How does a binder grip a surface made mostly of loops? Our site on the archaeal protein ArsC mixed oily side chains, which favor burial, with exposed backbone and polar groups, which need hydrogen-bond partners once water is displaced. The binder was a nanobody, numbered here sequentially along its chain. Every structure and binding change came from a computational model, and none was observed experimentally.

The target sequence: MKKRILFICTHNANRSQIAEGFVNNLYSDRYEAYSAGMQPTEINPISIEIMKEIGIDISKYKSKGIEDFLDKEFDYVVMLCDSSVGCPFFPGGKEYIHMNFEDPSVFKGNEEDIMTSYRKLRDEIGKWIKDTFIDSKK

The starting nanobody: QVQLQESGGGLVQPGGSLRLSCIASGRTVSISTMGWFRQVPGKERTFVSGILLSLGLIYYVNSVKGRFTISRDRAKNTVYLQMNSLKPEDTAVYYCAADIYYTGQIYWGQGTQVTVSS

Structure prediction before any mutation:
């Protein structure tokens, strides 16, 4: 039976969606991932684009609130919270992991600077997931 | 260190209301999230409601949504839980909780009994 992972960030627009995309597209033989936000908005088109660049389609994903998941249980709950915002209580996890990735909504610069920063974030999230859920679980 | 003290529990008839209070003391500036959990004897504590203090974000477990309201008095370092339309299944010990240092370390109060009986 697949292990269930919930990724939580502030808006469920970038970081947690990217993480969900990596798990469900690369590691779906072992894991089933979900994502939510404390204050959901909409998935960011930039995140859709940079994931498409590496062959992962998240264009149909929806931004969802943590309240939709409070009656569900997960093997892992991953808190992608900013240090300035903090993390919500989420009771349905068997194991909790805290990892801080920068909120990309604050990235500045011209369009190419912003795209480069999103690609860096994407790659950092992808590497962290592999290190945490694949390599460390041997 | 942070200390949490609940009050406001009691006995009430179905359909009634109670207001719980949780006063935080000690290093309260370090608190990022406060909320309420409840525990029925023989079962694990379950989440009721939370408030993320930095953004004022409020959320509830579905079974209490629309009936319970969490709020904060910043000047008094106090969090409240207004419980309306109470049902027998709301009977539990209610615990205040606070998260410190954004690391998932949770401090707990001693609990306050809420009993809803006909």
């Amino acid at each position: 039976m697949k292990k269930r992972i919930l990724f939580i960030c502030t808006h469920n627009a970038n970081r947690s969606q990217i993480a969900e995309g990596f798990v469900n597209n690369l590691y779906s033989d072992r894991y089933e991932a979900y994502s939510a936000g404390m204050q959901p908005t909409e998935i960011n088109p930039i995140s859709i684009e940079i994931m498409k660049e590496i062959g992962i389609d998240i264009s149909k994903y929806k931004s969802k609130g943590i309240e939709d998941f409070l009656d569900k249980e997960f093997d892992y709950v991953v808190m992608l919270c900013d240090s300035s915002v903090g993390c919500p209580f989420f009771p349905g996890g068997k194991e909790y992991i805290h990892m801080n990735f920068e909120d990309p909504s604050v990235f500045k610069g011209n369009e190419e600077d912003i795209m480069t920063s999103y690609r860096k974030l994407r790659d950092e999230i992808g590497k962290w997931i592999k290190d945490t859920f694949i390599d460390s679980k041997k | 260190q942070v200390q949490l003290q609940e009050s406001g529990g009691g006995l009430v008839q179905p359909g009634g209301s109670l207001r719980l209070s949780c006063i935080a003391s000690g290093r309260t500036v370090s608190i990022s999230t406060m909320g309420w959990f409840r525990q029925v004897p023989g079962k694990e504590r379950t989440f009721v409601s939370g408030i993320l203090l930095s953004l004022g974000l409020i959320y509830y477990v579905n079974s209490v949504k629309g009936r319970f309201t969490i709020s904060r008095d910043r000047a008094k370092n106090t969090v409240y839980l207004q419980m309306n339309s109470l049902k027998p299944e709301d009977t539990a010990v209610y615990y205040c909780a606070a998260d410190i240092y954004y690391t998932g370390q949770i401090y707990w109060g001693q609990g306050t009994q809420v009993t809803v009986s006909s």

In the starting model, the binder's T33, F37, F47, A97, D99 and I106 surrounded the target's F89. CDR2 stretched from the target's V85 across to M38 and E67, while the framework's Y60 and K65 held E67 through a backbone hydrogen bond and a salt bridge.

We begin in the binder's CDR2, with L52E and S54V. L52 had rested against the target's M38, V85, G86 and C87, and S54 had touched V85 and hydrogen-bonded to its backbone. Engineered into the starting design, the pair was predicted to loosen binding greatly, and no reliable complex emerged. Putting a carboxylate against a largely nonpolar patch was plausibly costly, though valine also gave up the serine's hydroxyl.

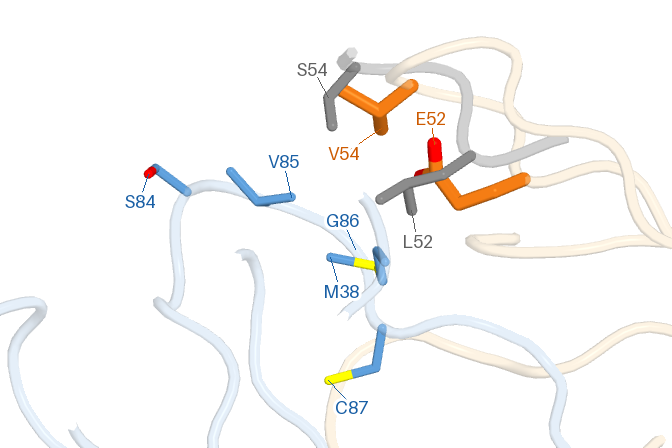
L52E and S54V beside the target's M38 and S84 to C87, with old side chains gray, new ones orange and target residues blue. Each close-up shows one of several predicted models, with close polar atoms joined by dashes; the text follows the consensus of the predictions, so the two can differ.

The next variant combined S54T, at that same contact with V85, and A98G in CDR3, where alanine grazed the target's F89. For the modelled complex, this was an affinity-neutral change and was not kept. Threonine preserved both the packing and the hydrogen bond, as its hydroxyl would suggest, and G98 remained marginal.

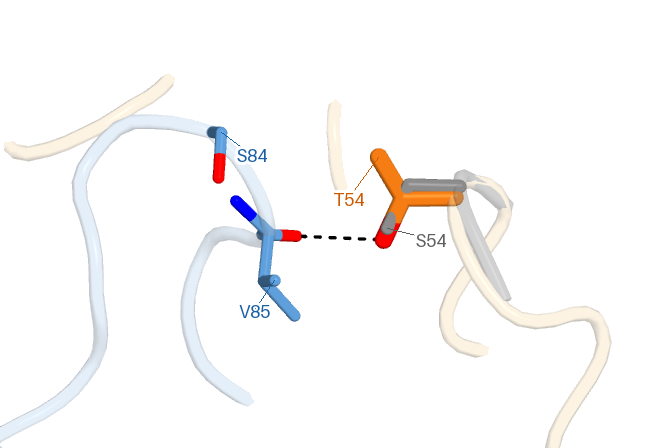
S54T with the target's S84 and V85.

S54N then came with S32D, at a CDR1 serine that just reached the target's G86. Seemingly, predicted affinity was the same as before, so the starting design stayed. N54 bonded to the backbone of S84 instead of V85, and D32 settled against G86. This edge apparently accepted more than one polar arrangement.

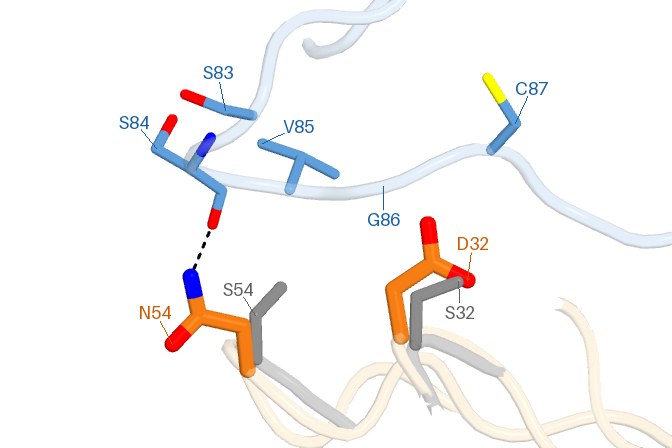
S54N and S32D along the target's S83 to C87.

Another variant joined S54K to Y59F and Y102F. The binder's Y59, in CDR2, had contacted the target's I66, E67 and P88 and hydrogen-bonded to the backbone of F89; Y102, in CDR3, lay against S83 and G86. Together, the mutations loosened predicted binding, leaving no trustworthy pose. Phenylalanine could not make the Y59 hydrogen bond, which is one possible cause, but the long, charged lysine is another.

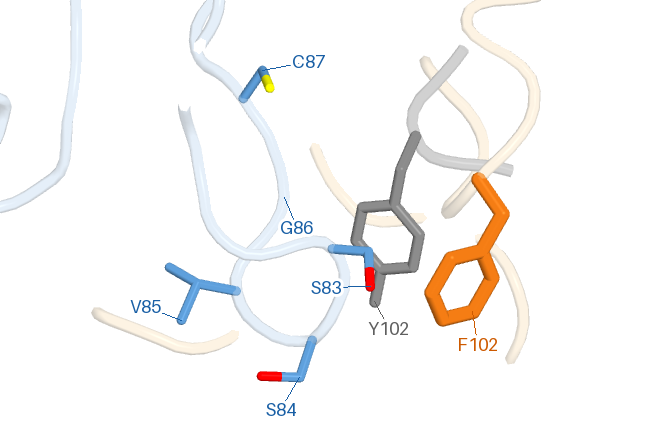
Y102F beside the target's S83 to C87.

G35R, A97I and I106G all altered the binder's pocket for the target's F89. G35, in CDR1, had brushed the ring, while A97 and I106, in CDR3, pressed against it. The model made this a strongly affinity-reducing change and found no dependable complex. Arginine and isoleucine probably crowded the pocket, while glycine removed part of its wall.

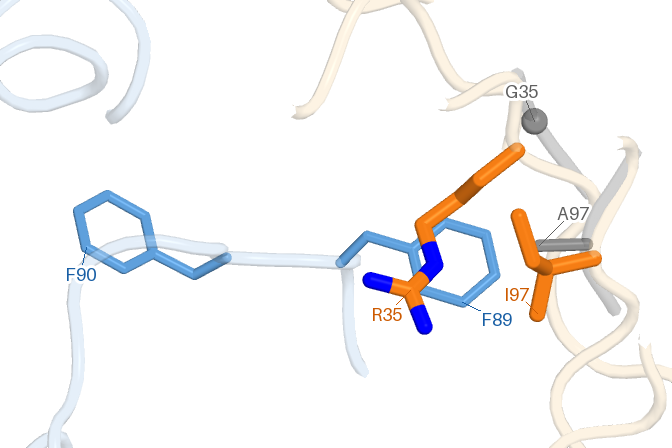
G35R and A97I, overlaid on the earlier design's pose, with the target's F89 and F90.

Next came S54A and Y102G, removing the serine's hydroxyl beside the target's V85 and the tyrosine's ring beside S83 and G86. Predicted affinity was much higher, and this became the best design so far. A54 only skimmed S84 and V85, G102 made no lasting contact, and the binder's L52 traded V85 and G86 for P88. Lost contacts hardly explain a gain. Perhaps the smaller residues let the loops settle more comfortably, but neither mutation was tested alone.

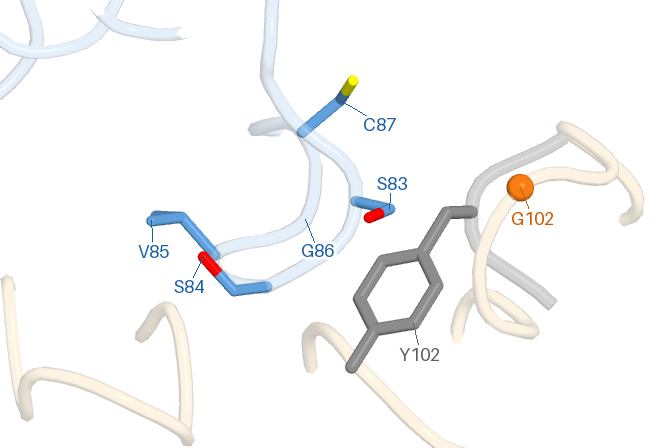
Y102G next to the target's S83 to C87.

On that background came L55Y, Y59F and D99P. The binder's L55, in CDR2, had touched the target's V85, and D99, in CDR3, had touched F89. Y59 by now reached M38 and L70 as well as its earlier partners. These mutations were predicted to loosen binding severely, with no credible pose. The Y59 hydroxyl was again missing, although a bulky ring at 55 or proline's constraint on CDR3 could also have been responsible.

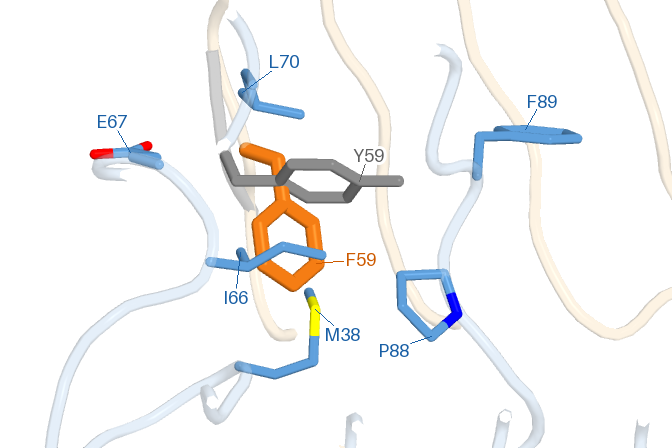
Y59F, overlaid on the earlier design's pose, among the target's M38, I66, E67, L70, P88 and F89.

Y59K and D99Q changed the same broadly contacting tyrosine and the same aspartate beside the target's F89. In the computed complex, the variant was sharply affinity-reducing, and its placement was uncertain. Lysine might seem a good match for the target's E67, but a flexible, charged chain probably could not replace a ring lying among M38, I66, L70 and P88. The glutamine's share is unknown.

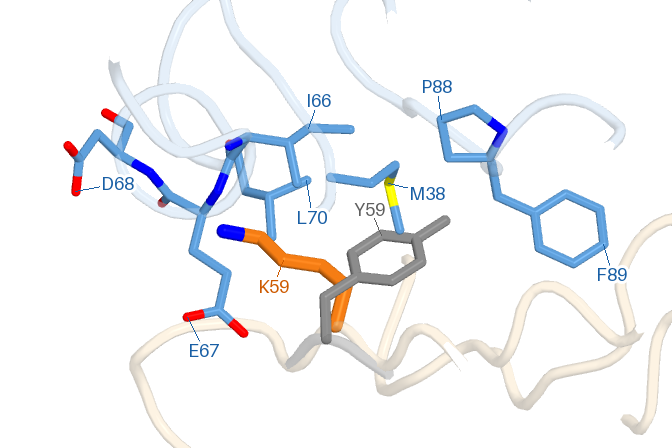
Y59K, overlaid on the earlier design's pose, near the target's M38, I66, E67, D68, L70, P88 and F89.

S30E changed a CDR1 residue with no stable target contact, and its companion L57V shortened a CDR2 side chain lying against the target's M38 and Q39. Affinity appeared higher in the model, and both mutations were carried forward. V57 kept the same partners, while E30 stayed off the interface. Valine may have covered the patch with less flexibility to lose, but the contacts do not settle why the pair helped.

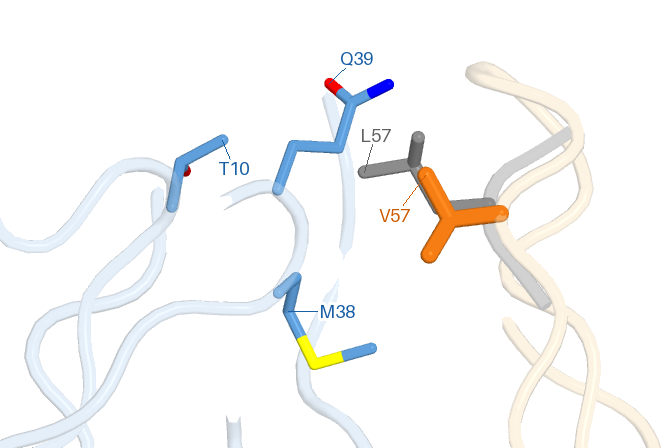
L57V with the target's T10, M38 and Q39.

I100R and Y101K put two positive charges into CDR3. I100 had no persistent partner, but Y101 at this stage lay along the target's D82, S83, G86 and C87 and hydrogen-bonded to the backbone of C81. Built into the best design so far, they loosened predicted binding. R100 found no partner, and K101 merely grazed S83, forming no salt bridge with D82. Losing the tyrosine's contacts may have mattered, as may the adjacent charges.

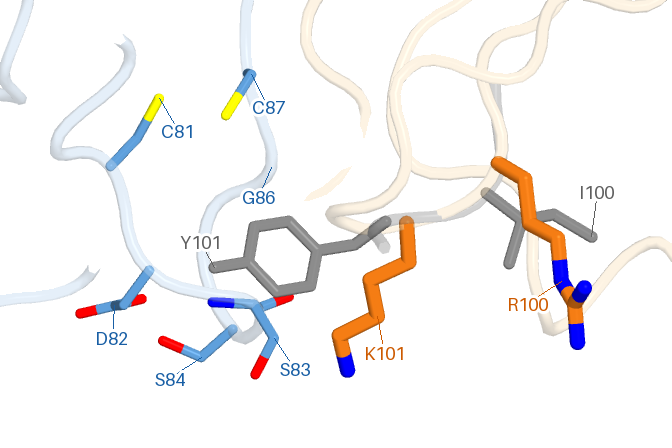
Y101K and I100R near the target's C81 to S84, G86 and C87.

The following variant carried I58T, D99I and G104L. In the binder's CDR2, I58 had scarcely touched the target's E67; in CDR3, D99 lay against F89 and G104 made no regular contact. This was a predicted affinity-enhancing change, and it became the best design so far. T58 stayed peripheral, I99 met F89, and L104 reached a new patch formed by M79, C87, Y96 and H98. The binder's Y101 exchanged C81, D82 and C87 for S84 and V85. Replacing a charge beside an aromatic ring and burying more nonpolar surface both make chemical sense, though the credit cannot be divided.

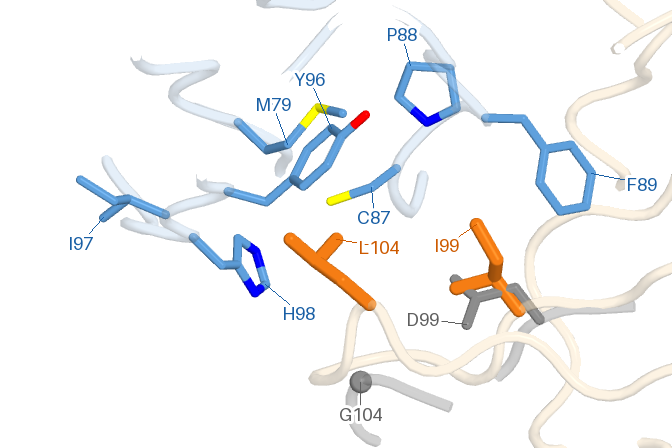
G104L and D99I with the target's M79, C87 to F89 and Y96 to H98.

I99P, L104I and I106L then reshaped CDR3, where I99 and I106 flanked the target's F89 and L104 occupied its new patch. Computed affinity was far lower than for the best design so far. P99 and L106 still touched F89, but I104 lost the patch, and the binder's Y101 let go of S83, S84 and V85. Proline may have distorted the loop, or isoleucine, branching closer to the backbone, may have fitted poorly where leucine had reached.

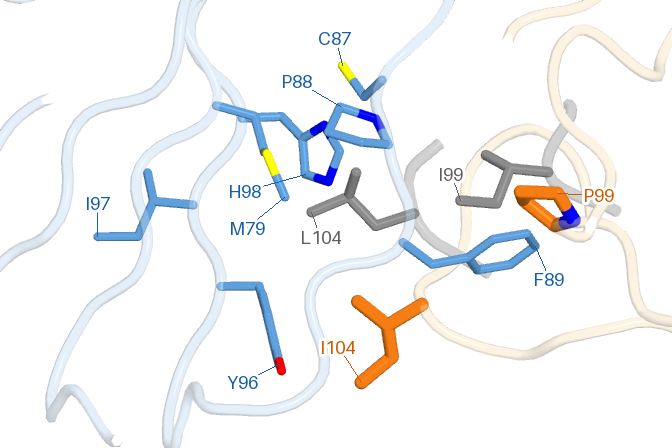
L104I and I99P with the target's M79, C87 to F89 and Y96 to H98.

M34Y enlarged a CDR1 residue at the fringe of the target's F89, while V57D replaced the valine against M38 and Q39. The two were predicted to loosen binding substantially. D57 gained a hydrogen bond to Q39 but lost M38, Y34 remained marginal, and the binder's L104 slipped off M79. One hydrogen bond may not have repaid the lost nonpolar contact, and tyrosine may have disturbed the nanobody's own packing.

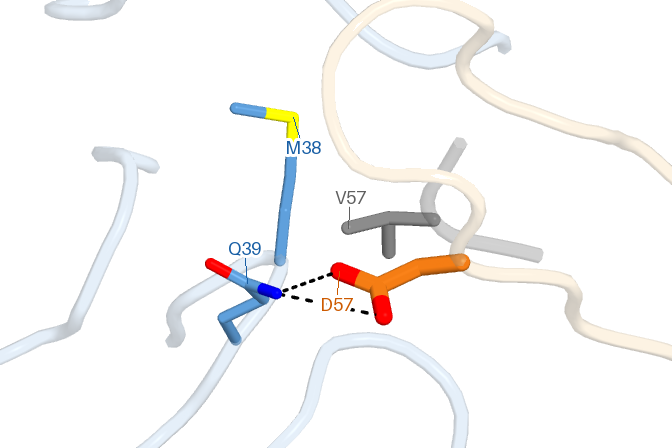
V57D beside the target's M38 and Q39.

G35S and A97V made small additions to the binder's pocket, where G35 had skimmed the target's F89 and A97 had packed against it. For the modelled complex, this was a heavily affinity-reducing change. S35 still only grazed the ring, and both V97 and the binder's F47 lost hold of it, despite new contacts along the target's V85 to C87. As with the larger residues tried here, the likely inference is that the pocket had little room to spare.

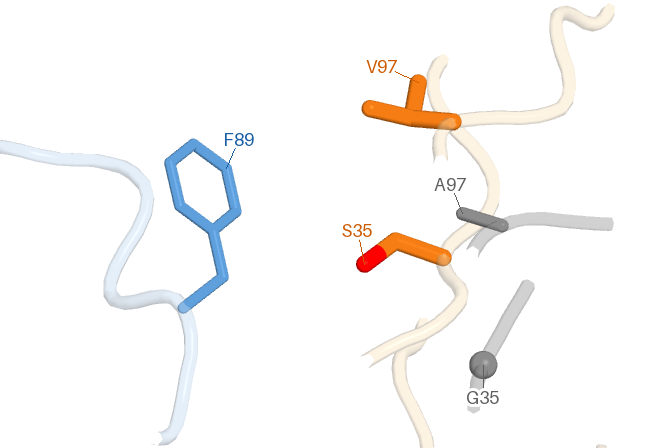
G35S and A97V around the target's F89.

V29E altered a CDR1 position away from the interface, and Y101R replaced the ring now spanning the target's S83 to G86. Predicted affinity seemed about the same, and the mutations were not retained. E29 made no steady contact, and R101 kept only S83. So tyrosine here was apparently dispensable in this setting, which cautions against blaming the earlier I100R and Y101K result on its loss alone.

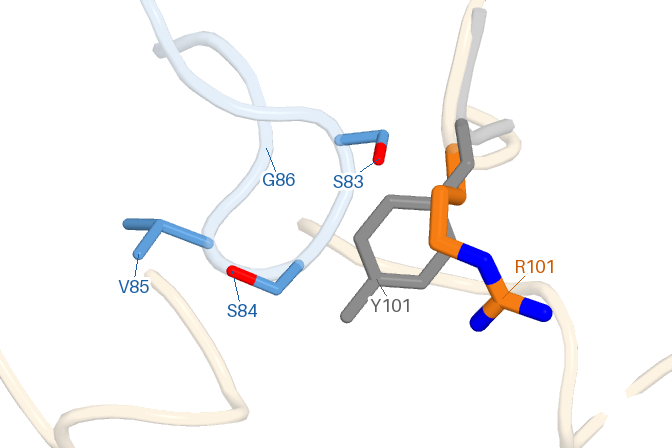
Y101R along the target's S83 to G86.

S32N, Y59P and I99L touched all three CDRs. S32 had brushed the target's V85 to C87, I99 lay against F89, and Y59 bridged M38, I66, E67, L70, P88 and the F89 backbone. Introduced into the best design so far, they greatly loosened modelled binding. N32 gained a hydrogen bond to the C87 backbone and L99 touched both C87 and F89, but P59 retained only I66 and E67. Losing the tyrosine's reach probably outweighed those additions.

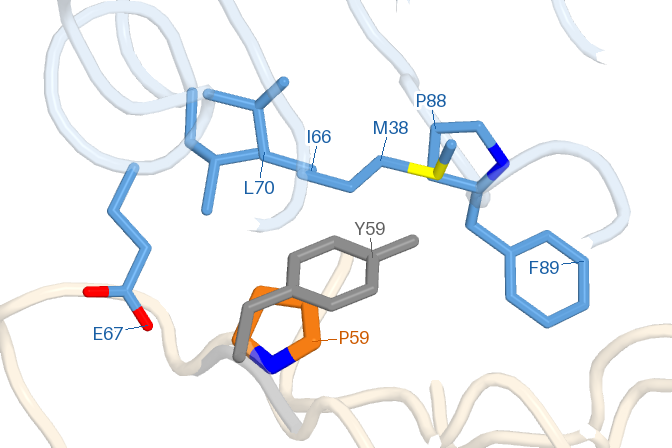
Y59P among the target's M38, I66, E67, L70, P88 and F89.

The best design overall therefore carried S30E, S54A, L57V, I58T, D99I, Y102G and G104L. It was predicted to bind far better than the starting nanobody, with a confidently modelled interface.

Its sequence: QVQLQESGGGLVQPGGSLRLSCIASGRTVEISTMGWFRQVPGKERTFVSGILLALGVTYYVNSVKGRFTISRDRAKNTVYLQMNSLKPEDTAVYYCAAIIYGTLQIYWGQGTQVTVSS

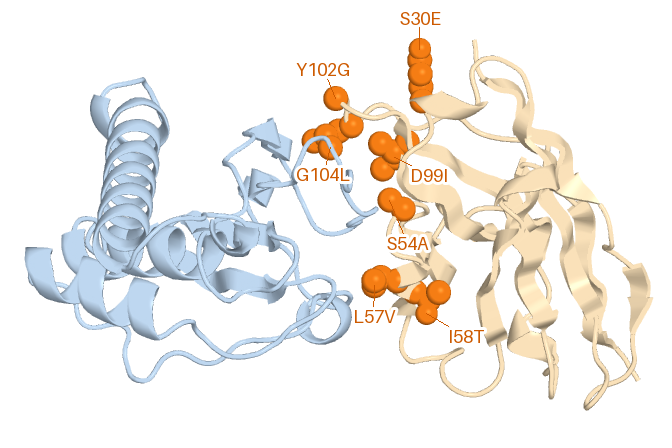
The whole final complex, with the target pale blue, the binder pale orange and side chains that differ from the start as orange spheres.

So what does this target want? The predictions favor a snug, largely nonpolar pocket for its F89, built from the binder's T33, F37, F47, A97, I99 and I106, with positions 35 and 97 kept small. They favor tyrosine at 59, offering both a broad ring and a hydrogen bond to the target's backbone; every variant replacing it fared worse, although each carried other mutations. The binder's Y60 and K65 held the target's E67 in both the starting and final models, but were never varied.

Around that core, the predictions favor aliphatic side chains at binder positions 52 and 57 against the target's M38, and leucine at 104 against M79, C87, Y96 and H98. Beside the target's S83 to G86 loop, they favor the small pairing of A54 and G102, with some latitude at 101. They argue against carboxylates facing M38, proline at 59 or 99, added bulk at 35 and 97, and trading good nonpolar packing for an extra hydrogen bond.